# Designing a minibinder for ribosome-associated translation inhibitor RaiA

Target, RaiA from Pseudomonadota: MKLPLQVSFHGIDRSEALENLIAKEVEGLHKFDADLISCRVAIESEGRHQNQGRECSVRVALNAPGHEFIMNTKNEDAHAAVRAAFDSLARQVKDNAAKRRGN

Starting binder: SRERIERDSRLFKRYYDRLDDAGEEIFDAAEEGDLERMAAAIREYERVVRLMRRLVRKNGPEFVARHGEGYELYKANFERQLRRLEYLRRRQ

All structures and effects described here come from computational predictions of the interface, not from measurements.

## 1. Glu24Arg + Tyr74Met

Q: Binder Glu24 hydrogen-bonds to target Ser8 and forms a salt bridge with target Arg40. Binder Tyr74 hydrogen-bonds to target Arg14 and Glu19. What does Glu24Arg + Tyr74Met do?

A: Predicted affinity decreases, so the starting binder remains the parent sequence. No reliable bound arrangement emerges. An arginine facing target Arg40 probably turns attraction into repulsion, though either substitution could be responsible.

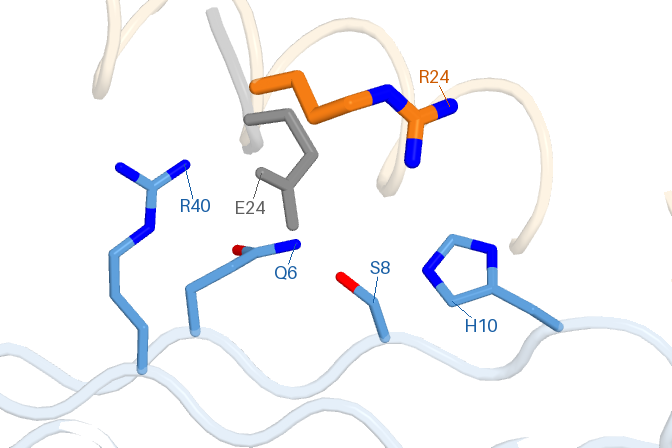
Glu24Arg overlaid on the parent pose near target Gln6, Ser8, His10 and Arg40, with the old side chain gray, the new one orange and target residues blue. Throughout, dashed lines are the polar contacts of just the one model drawn; a bond that most other predictions lack is treated as absent in the text.

## 2. Arg84Ile

Q: Arg84, in the binder's third helix, rests against target Pro4. How does Arg84Ile fare?

A: This candidate is predicted to bind more weakly, and its placement is uncertain. Isoleucine branches close to the backbone, which may suit this helical site poorly.

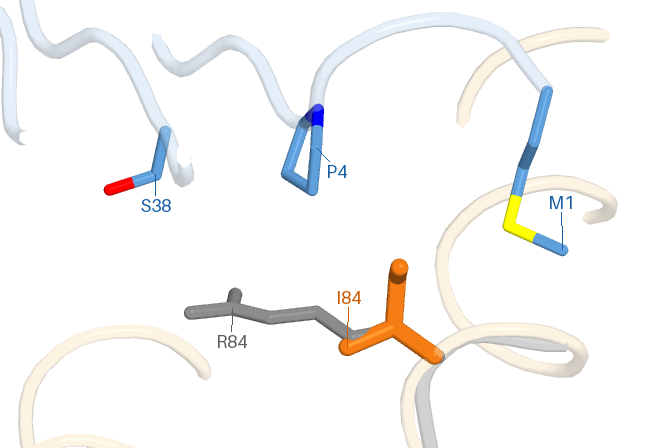
Arg84Ile overlaid on the parent pose, with target Met1, Pro4 and Ser38.

## 3. Glu24Asp + Glu31Leu

Q: Glu24 and Glu31, in the binder's first helix, both form salt bridges with target Arg40. What follows from Glu24Asp + Glu31Leu?

A: The pair is predicted to be deleterious, and no dependable pose results. Shortening one acid and removing the other may weaken the negative patch around target Arg40.

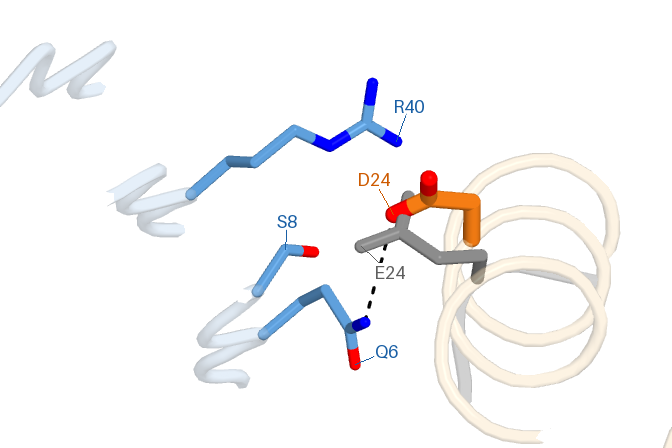
Glu24Asp beside target Gln6, Ser8 and Arg40.

## 4. Glu24Leu + Glu69Tyr

Q: Binder Glu24 engages target Ser8 and Arg40, while binder Glu69 only grazes target Asn20. What is the effect of Glu24Leu + Glu69Tyr?

A: Predicted affinity decreases, leaving the binding geometry unresolved. Leucine's side chain can form neither a salt bridge nor a hydrogen bond, a plausible cause, although the tyrosine may contribute.

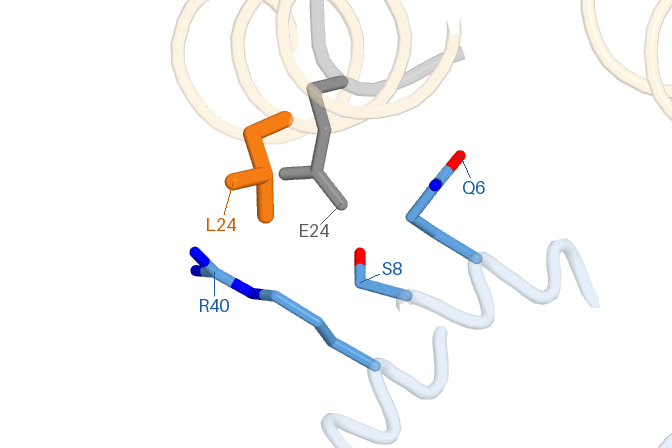
Glu24Leu with target Gln6, Ser8 and Arg40.

## 5. Phe12Asn + Glu24Met

Q: Binder Phe12 has no lasting target contact, whereas Glu24 bonds with target Ser8 and Arg40. What happens with Phe12Asn + Glu24Met?

A: The candidate is predicted to bind worse and cannot be placed reliably. Methionine is long but uncharged, so length alone may not satisfy target Arg40. Asparagine could also weaken the binder's first helix.

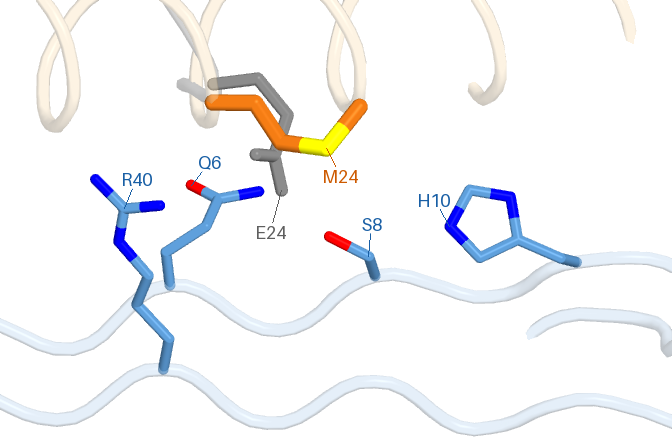
Glu24Met near target Gln6, Ser8, His10 and Arg40.

## 6. Gly70Asn + Asn77Ser

Q: In the binder's third helix, Gly70 brushes target Glu16 and Asn77 brushes target Leu5. What does Gly70Asn + Asn77Ser do?

A: Together they are predicted to destabilize the complex. No clear pose emerges, and such faint original contacts do not explain the loss.

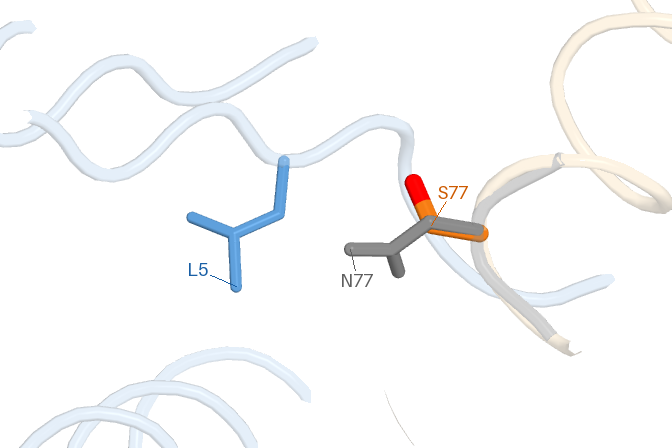
Asn77Ser overlaid on the parent pose beside target Leu5.

## 7. Ser1Gly

Q: Ser1 sits in a loop at the binder's N-terminus, without a persistent target contact. How does Ser1Gly fare?

A: Predicted affinity increases, and this candidate becomes the parent sequence. Gly1 has no steady partner either. Elsewhere, binder Asp20 gains a hydrogen bond to the backbone of target Phe9, binder Tyr16 loses its bond to target Glu16, and binder Glu69 approaches that same acidic residue. These mixed changes offer no clear explanation.

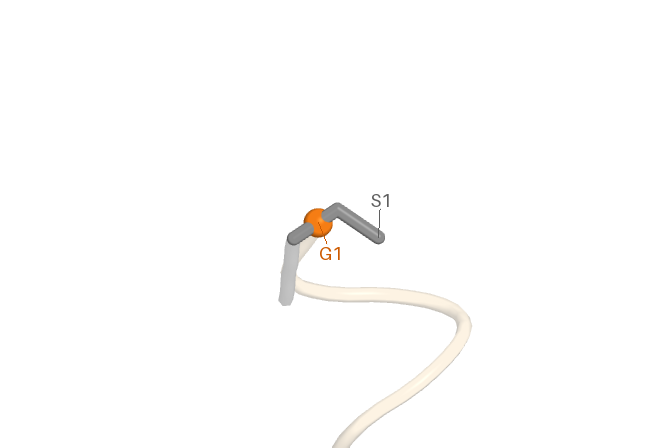
Ser1Gly with the old binder overlaid on the new pose and no target residue close enough to draw.

## 8. Tyr16Arg

Q: Tyr16, in the binder's first helix, lies against target Arg14. What is the effect of Tyr16Arg?

A: The substitution is predicted to be strongly deleterious, with no trustworthy bound structure. It probably replaces a useful packing surface with repulsion between two positive charges.

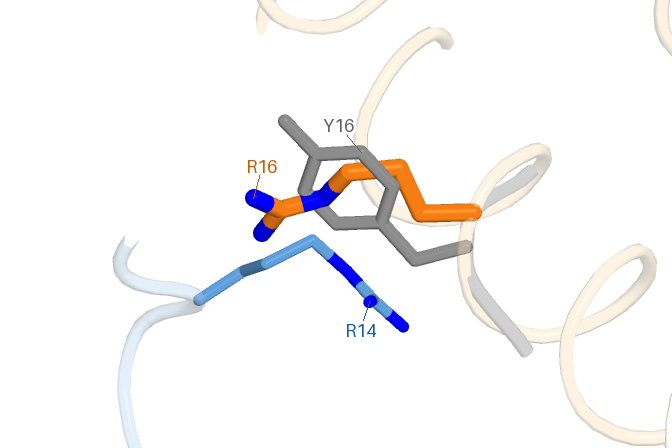
Tyr16Arg overlaid on the parent pose next to target Arg14.

## 9. Phe27Glu + Glu69Tyr

Q: Binder Phe27 nestles among target Pro4, Leu5, Gln6, Ser38 and Arg40, and binder Glu69 lies near target Glu16. What follows from Phe27Glu + Glu69Tyr?

A: The candidate is predicted to bind far more weakly, and its pose is uncertain. Replacing a well-packed ring with a charge that prefers water is probably costly. Glu69Tyr appears in candidate 4 too, so it may share the blame.

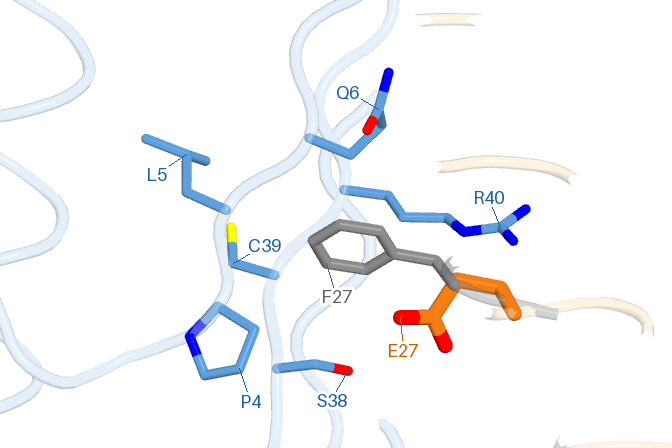
Phe27Glu among target Pro4, Leu5, Gln6, Ser38, Cys39 and Arg40.

## 10. Glu31Leu

Q: Binder Glu31 forms a salt bridge with target Arg40. What does Glu31Leu do alone?

A: Predicted affinity decreases sharply, and the binder has no well-defined placement. This acid appears to matter even though binder Glu24 and Asp28 pair with the same target arginine in the starting design.

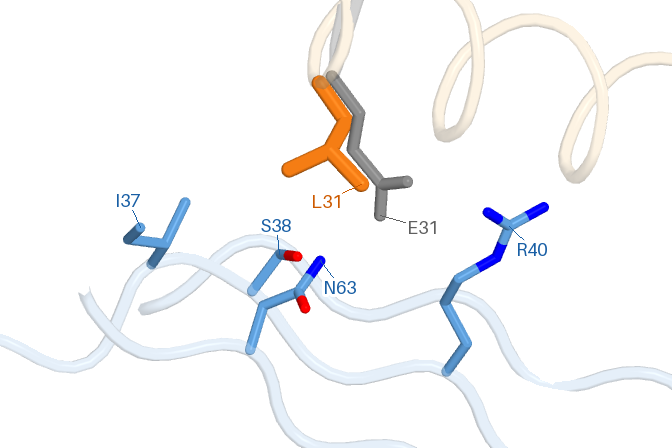
Glu31Leu overlaid on the parent pose, with target Ile37, Ser38, Arg40 and Asn63.

## 11. Glu24Ser + Glu31Tyr

Q: Binder Glu24 and Glu31 share target Arg40, and Glu24 also bonds to target Ser8. How does Glu24Ser + Glu31Tyr fare?

A: It is predicted to bind much worse, with no convincing pose. Both new side chains carry hydroxyl groups, suggesting that hydrogen-bonding ability cannot stand in for this pair of charges.

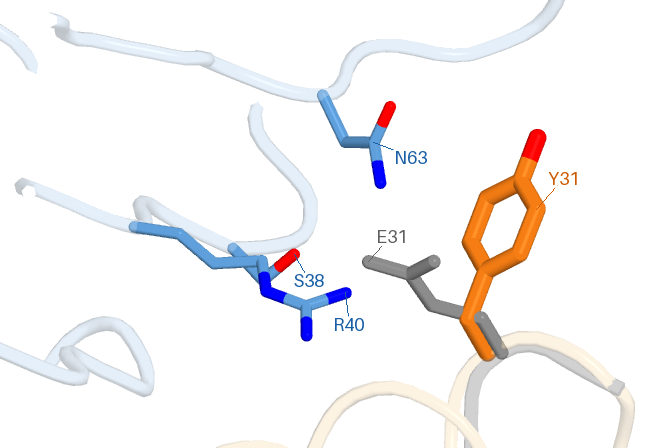
Glu31Tyr overlaid on the parent pose near target Ser38, Arg40 and Asn63.

## 12. Gly23Ala + Tyr74Phe

Q: Binder Gly23 makes glancing contact with target Gln6, while binder Tyr74 leans on and hydrogen-bonds to target Arg14. What happens with Gly23Ala + Tyr74Phe?

A: The pair is predicted to destabilize the complex greatly, and new contacts cannot be assigned. The added methyl group may crowd a tight spot, but its effect is not separated from that of the phenylalanine.

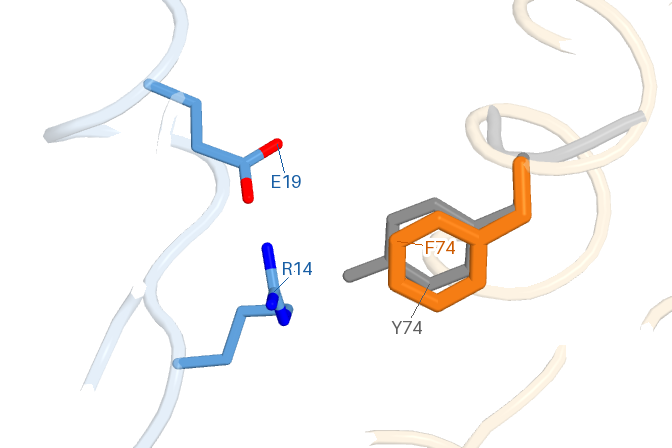
Tyr74Phe overlaid on the parent pose, with target Arg14 and Glu19.

## 13. Tyr16Leu + Arg80Ala

Q: Binder Tyr16 rests on target Arg14, and binder Arg80 just reaches target Lys2. What is the effect of Tyr16Leu + Arg80Ala?

A: This candidate is predicted to bind far more tightly and becomes the parent sequence. Leu16 keeps the packing against target Arg14, and Ala80 meets target Pro4. Binder Glu24 switches its hydrogen bond from target Ser8 to Gln6, binder Phe27 reaches target Cys39, and binder Asp20 loses contact with target Ser8 and Phe9. Removing a bulky positive residue near target Lys2 may allow a closer fit, though neither substitution is tested alone.

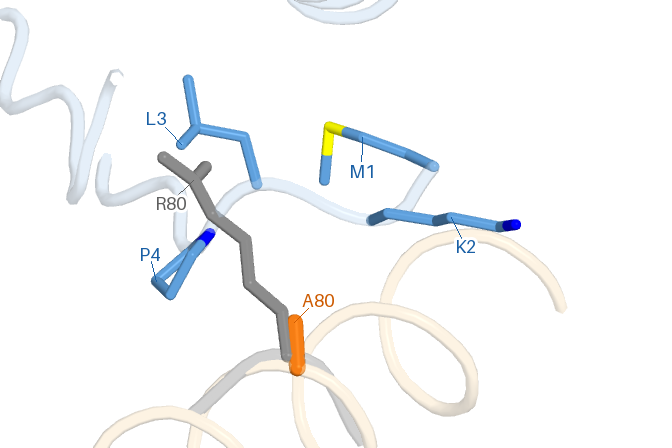
Arg80Ala with the old binder overlaid on the new pose, near target Met1, Lys2, Leu3 and Pro4.

## 14. Arg84Val

Q: Binder Arg84 now lies against target Pro4 and Ser38. What does Arg84Val do?

A: Predicted affinity decreases steeply, and no reliable pose remains. Valine is short and, like isoleucine, branched at its beta carbon, so it may both reach the target poorly and disfavor the helix.

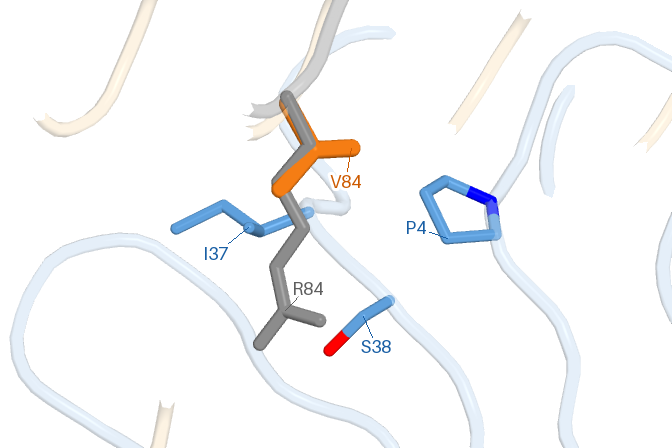
Arg84Val overlaid on the parent pose beside target Pro4, Ile37 and Ser38.

## 15. Tyr74Asn

Q: Binder Tyr74 hydrogen-bonds to target Arg14 and Glu19. What follows from Tyr74Asn?

A: The substitution is predicted to be roughly neutral and is not carried forward. Asn74 makes no lasting target contact, but binder Phe12 and Leu16 now touch target Glu16, and Leu16 gains a backbone hydrogen bond with target Arg14. The tyrosine's bonds seem dispensable here, perhaps because these contacts compensate.

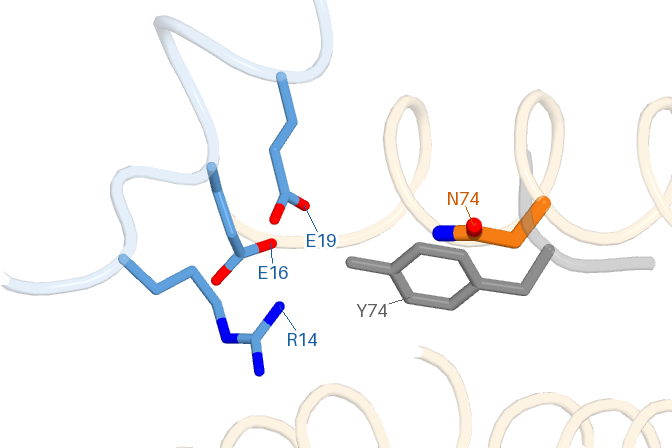
Tyr74Asn with target Arg14, Glu16 and Glu19.

## 16. Glu24Tyr

Q: Binder Glu24 packs against and hydrogen-bonds to target Gln6 while pairing with target Arg40. How does Glu24Tyr fare?

A: The candidate is predicted to bind much more weakly. Tyr24 lies against target Gln6 and Ser8, but the salt bridge and hydrogen bond disappear, as does binder Asp20's backbone hydrogen bond with target Gln6. Ring packing apparently cannot repay these polar losses.

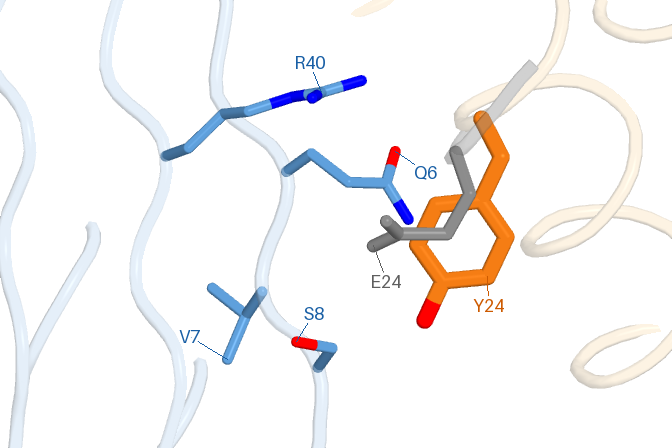
Glu24Tyr beside target Gln6, Val7, Ser8 and Arg40.

## 17. Leu16Ala + Glu24Asp

Q: Binder Leu16 contacts target Arg14, and binder Glu24 engages target Gln6 and Arg40. What happens when Leu16Ala + Glu24Asp shortens both?

A: Predicted affinity decreases. Yet Asp24 keeps the salt bridge and hydrogen-bonds to target Gln6 and Ser8. Ala16 still touches target Arg14 and adds a backbone hydrogen bond, while binder Asp17 gains a salt bridge to that arginine. The contacts do not explain the loss, though smaller side chains may fill the interface less well.

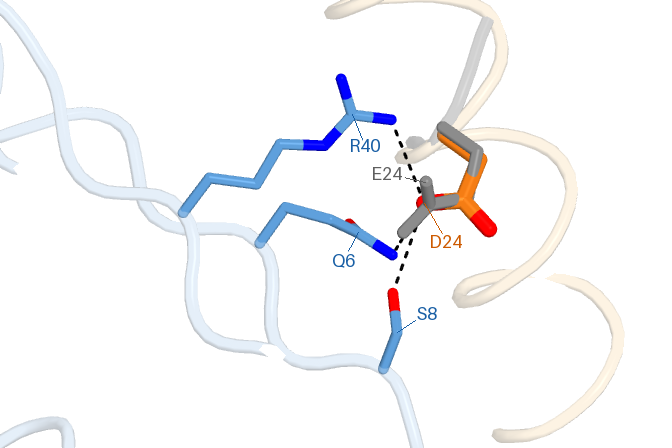
Glu24Asp near target Gln6, Ser8 and Arg40.

## 18. Asp20Ser + Arg84Leu

Q: Binder Asp20 has a salt bridge with target Arg14 and a backbone hydrogen bond with target Gln6, and lies near target Glu19. Binder Arg84 touches target Pro4 and Ser38. What does Asp20Ser + Arg84Leu do?

A: The pair is predicted to be beneficial and joins the parent sequence. Ser20 keeps the backbone bond and hydrogen-bonds to target Arg14, while Leu84 rests on target Pro4. Binder Asp17 and Glu69 gain salt bridges with target Arg14 and Lys24, respectively. Serine may relieve repulsion from target Glu19, and leucine generally suits helices better than valine or isoleucine, but their separate contributions are unknown.

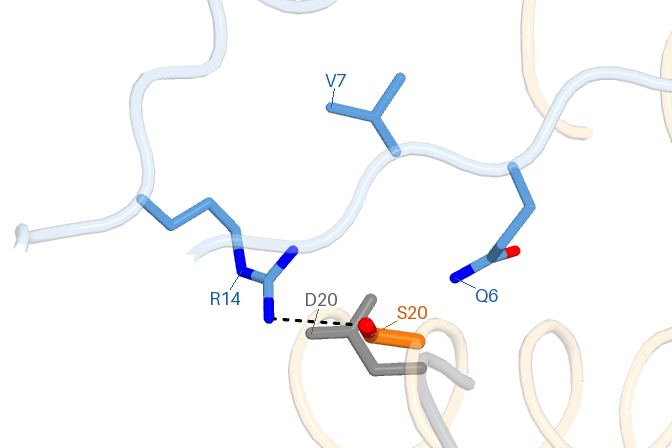
Asp20Ser with target Gln6, Val7 and Arg14.

## 19. Lys13Ile + His67Asn

Q: Binder Lys13 skims target Glu16, and binder His67 hydrogen-bonds to it. What is the effect of Lys13Ile + His67Asn?

A: This candidate is predicted to bind far worse and has no dependable pose. Changing both neighbors may deprive target Glu16 of a hydrogen bond and a nearby positive charge.

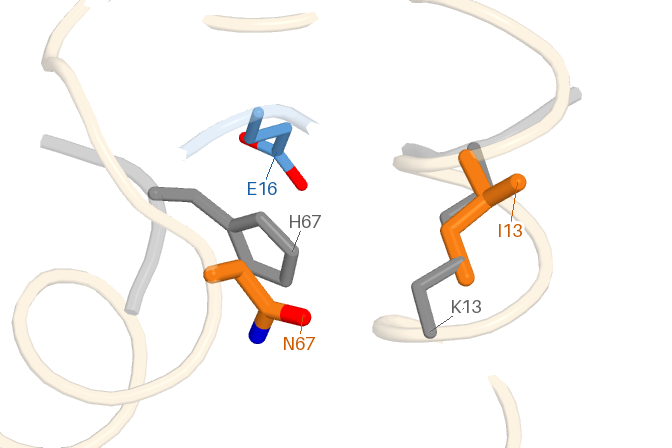
Lys13Ile + His67Asn overlaid on the parent pose around target Glu16.

## What RaiA wants from a binder

The best design is candidate 18, carrying Ser1Gly + Tyr16Leu + Asp20Ser + Arg80Ala + Arg84Leu. It is predicted to bind far more tightly than the starting binder, with a confidently modelled interface.

Final sequence: GRERIERDSRLFKRYLDRLSDAGEEIFDAAEEGDLERMAAAIREYERVVRLMRRLVRKNGPEFVARHGEGYELYKANFEAQLRLLEYLRRRQ

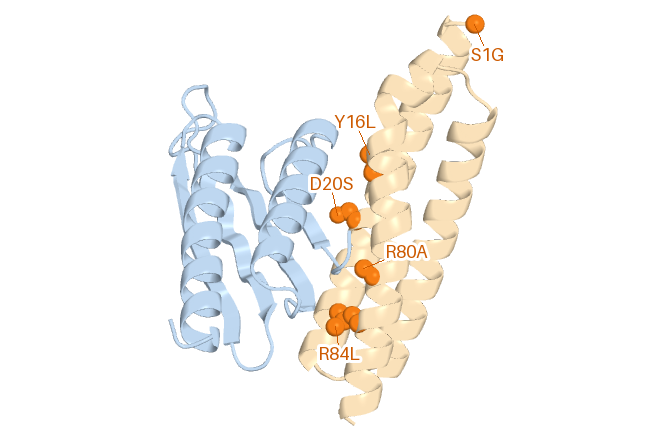
The whole final complex, with the target pale blue, the binder pale orange and side chains that differ from the start as orange spheres.

The predictions favor an acidic cluster on the binder's first helix, where Glu24, Asp28 and Glu31 all pair with target Arg40. Every candidate that replaces either glutamate is predicted to bind worse. Beside them, binder Phe27 spreads an aromatic ring across target Pro4 to Gln6 and Ser38 to Arg40.

Around target Arg14, the favored combination is leucine at binder position 16, aspartate at 17 and a small, neutral hydrogen-bonding residue at 20. Near target Pro4, it is a small alanine at binder position 80 and leucine at 84, although each arrives with a second substitution. The binder's third helix also supplies polar partners, His67 for target Glu16 and Glu69 for target Lys24, while its Tyr74 can give way to asparagine.

The predictions disfavor arginine at binder position 16, loss of the acids facing target Arg40, and beta-branched residues at binder position 84. Less directly, paired substitutions warn against a charge in place of binder Phe27, added bulk at binder Gly23, and replacing binder Lys13 and His67 together.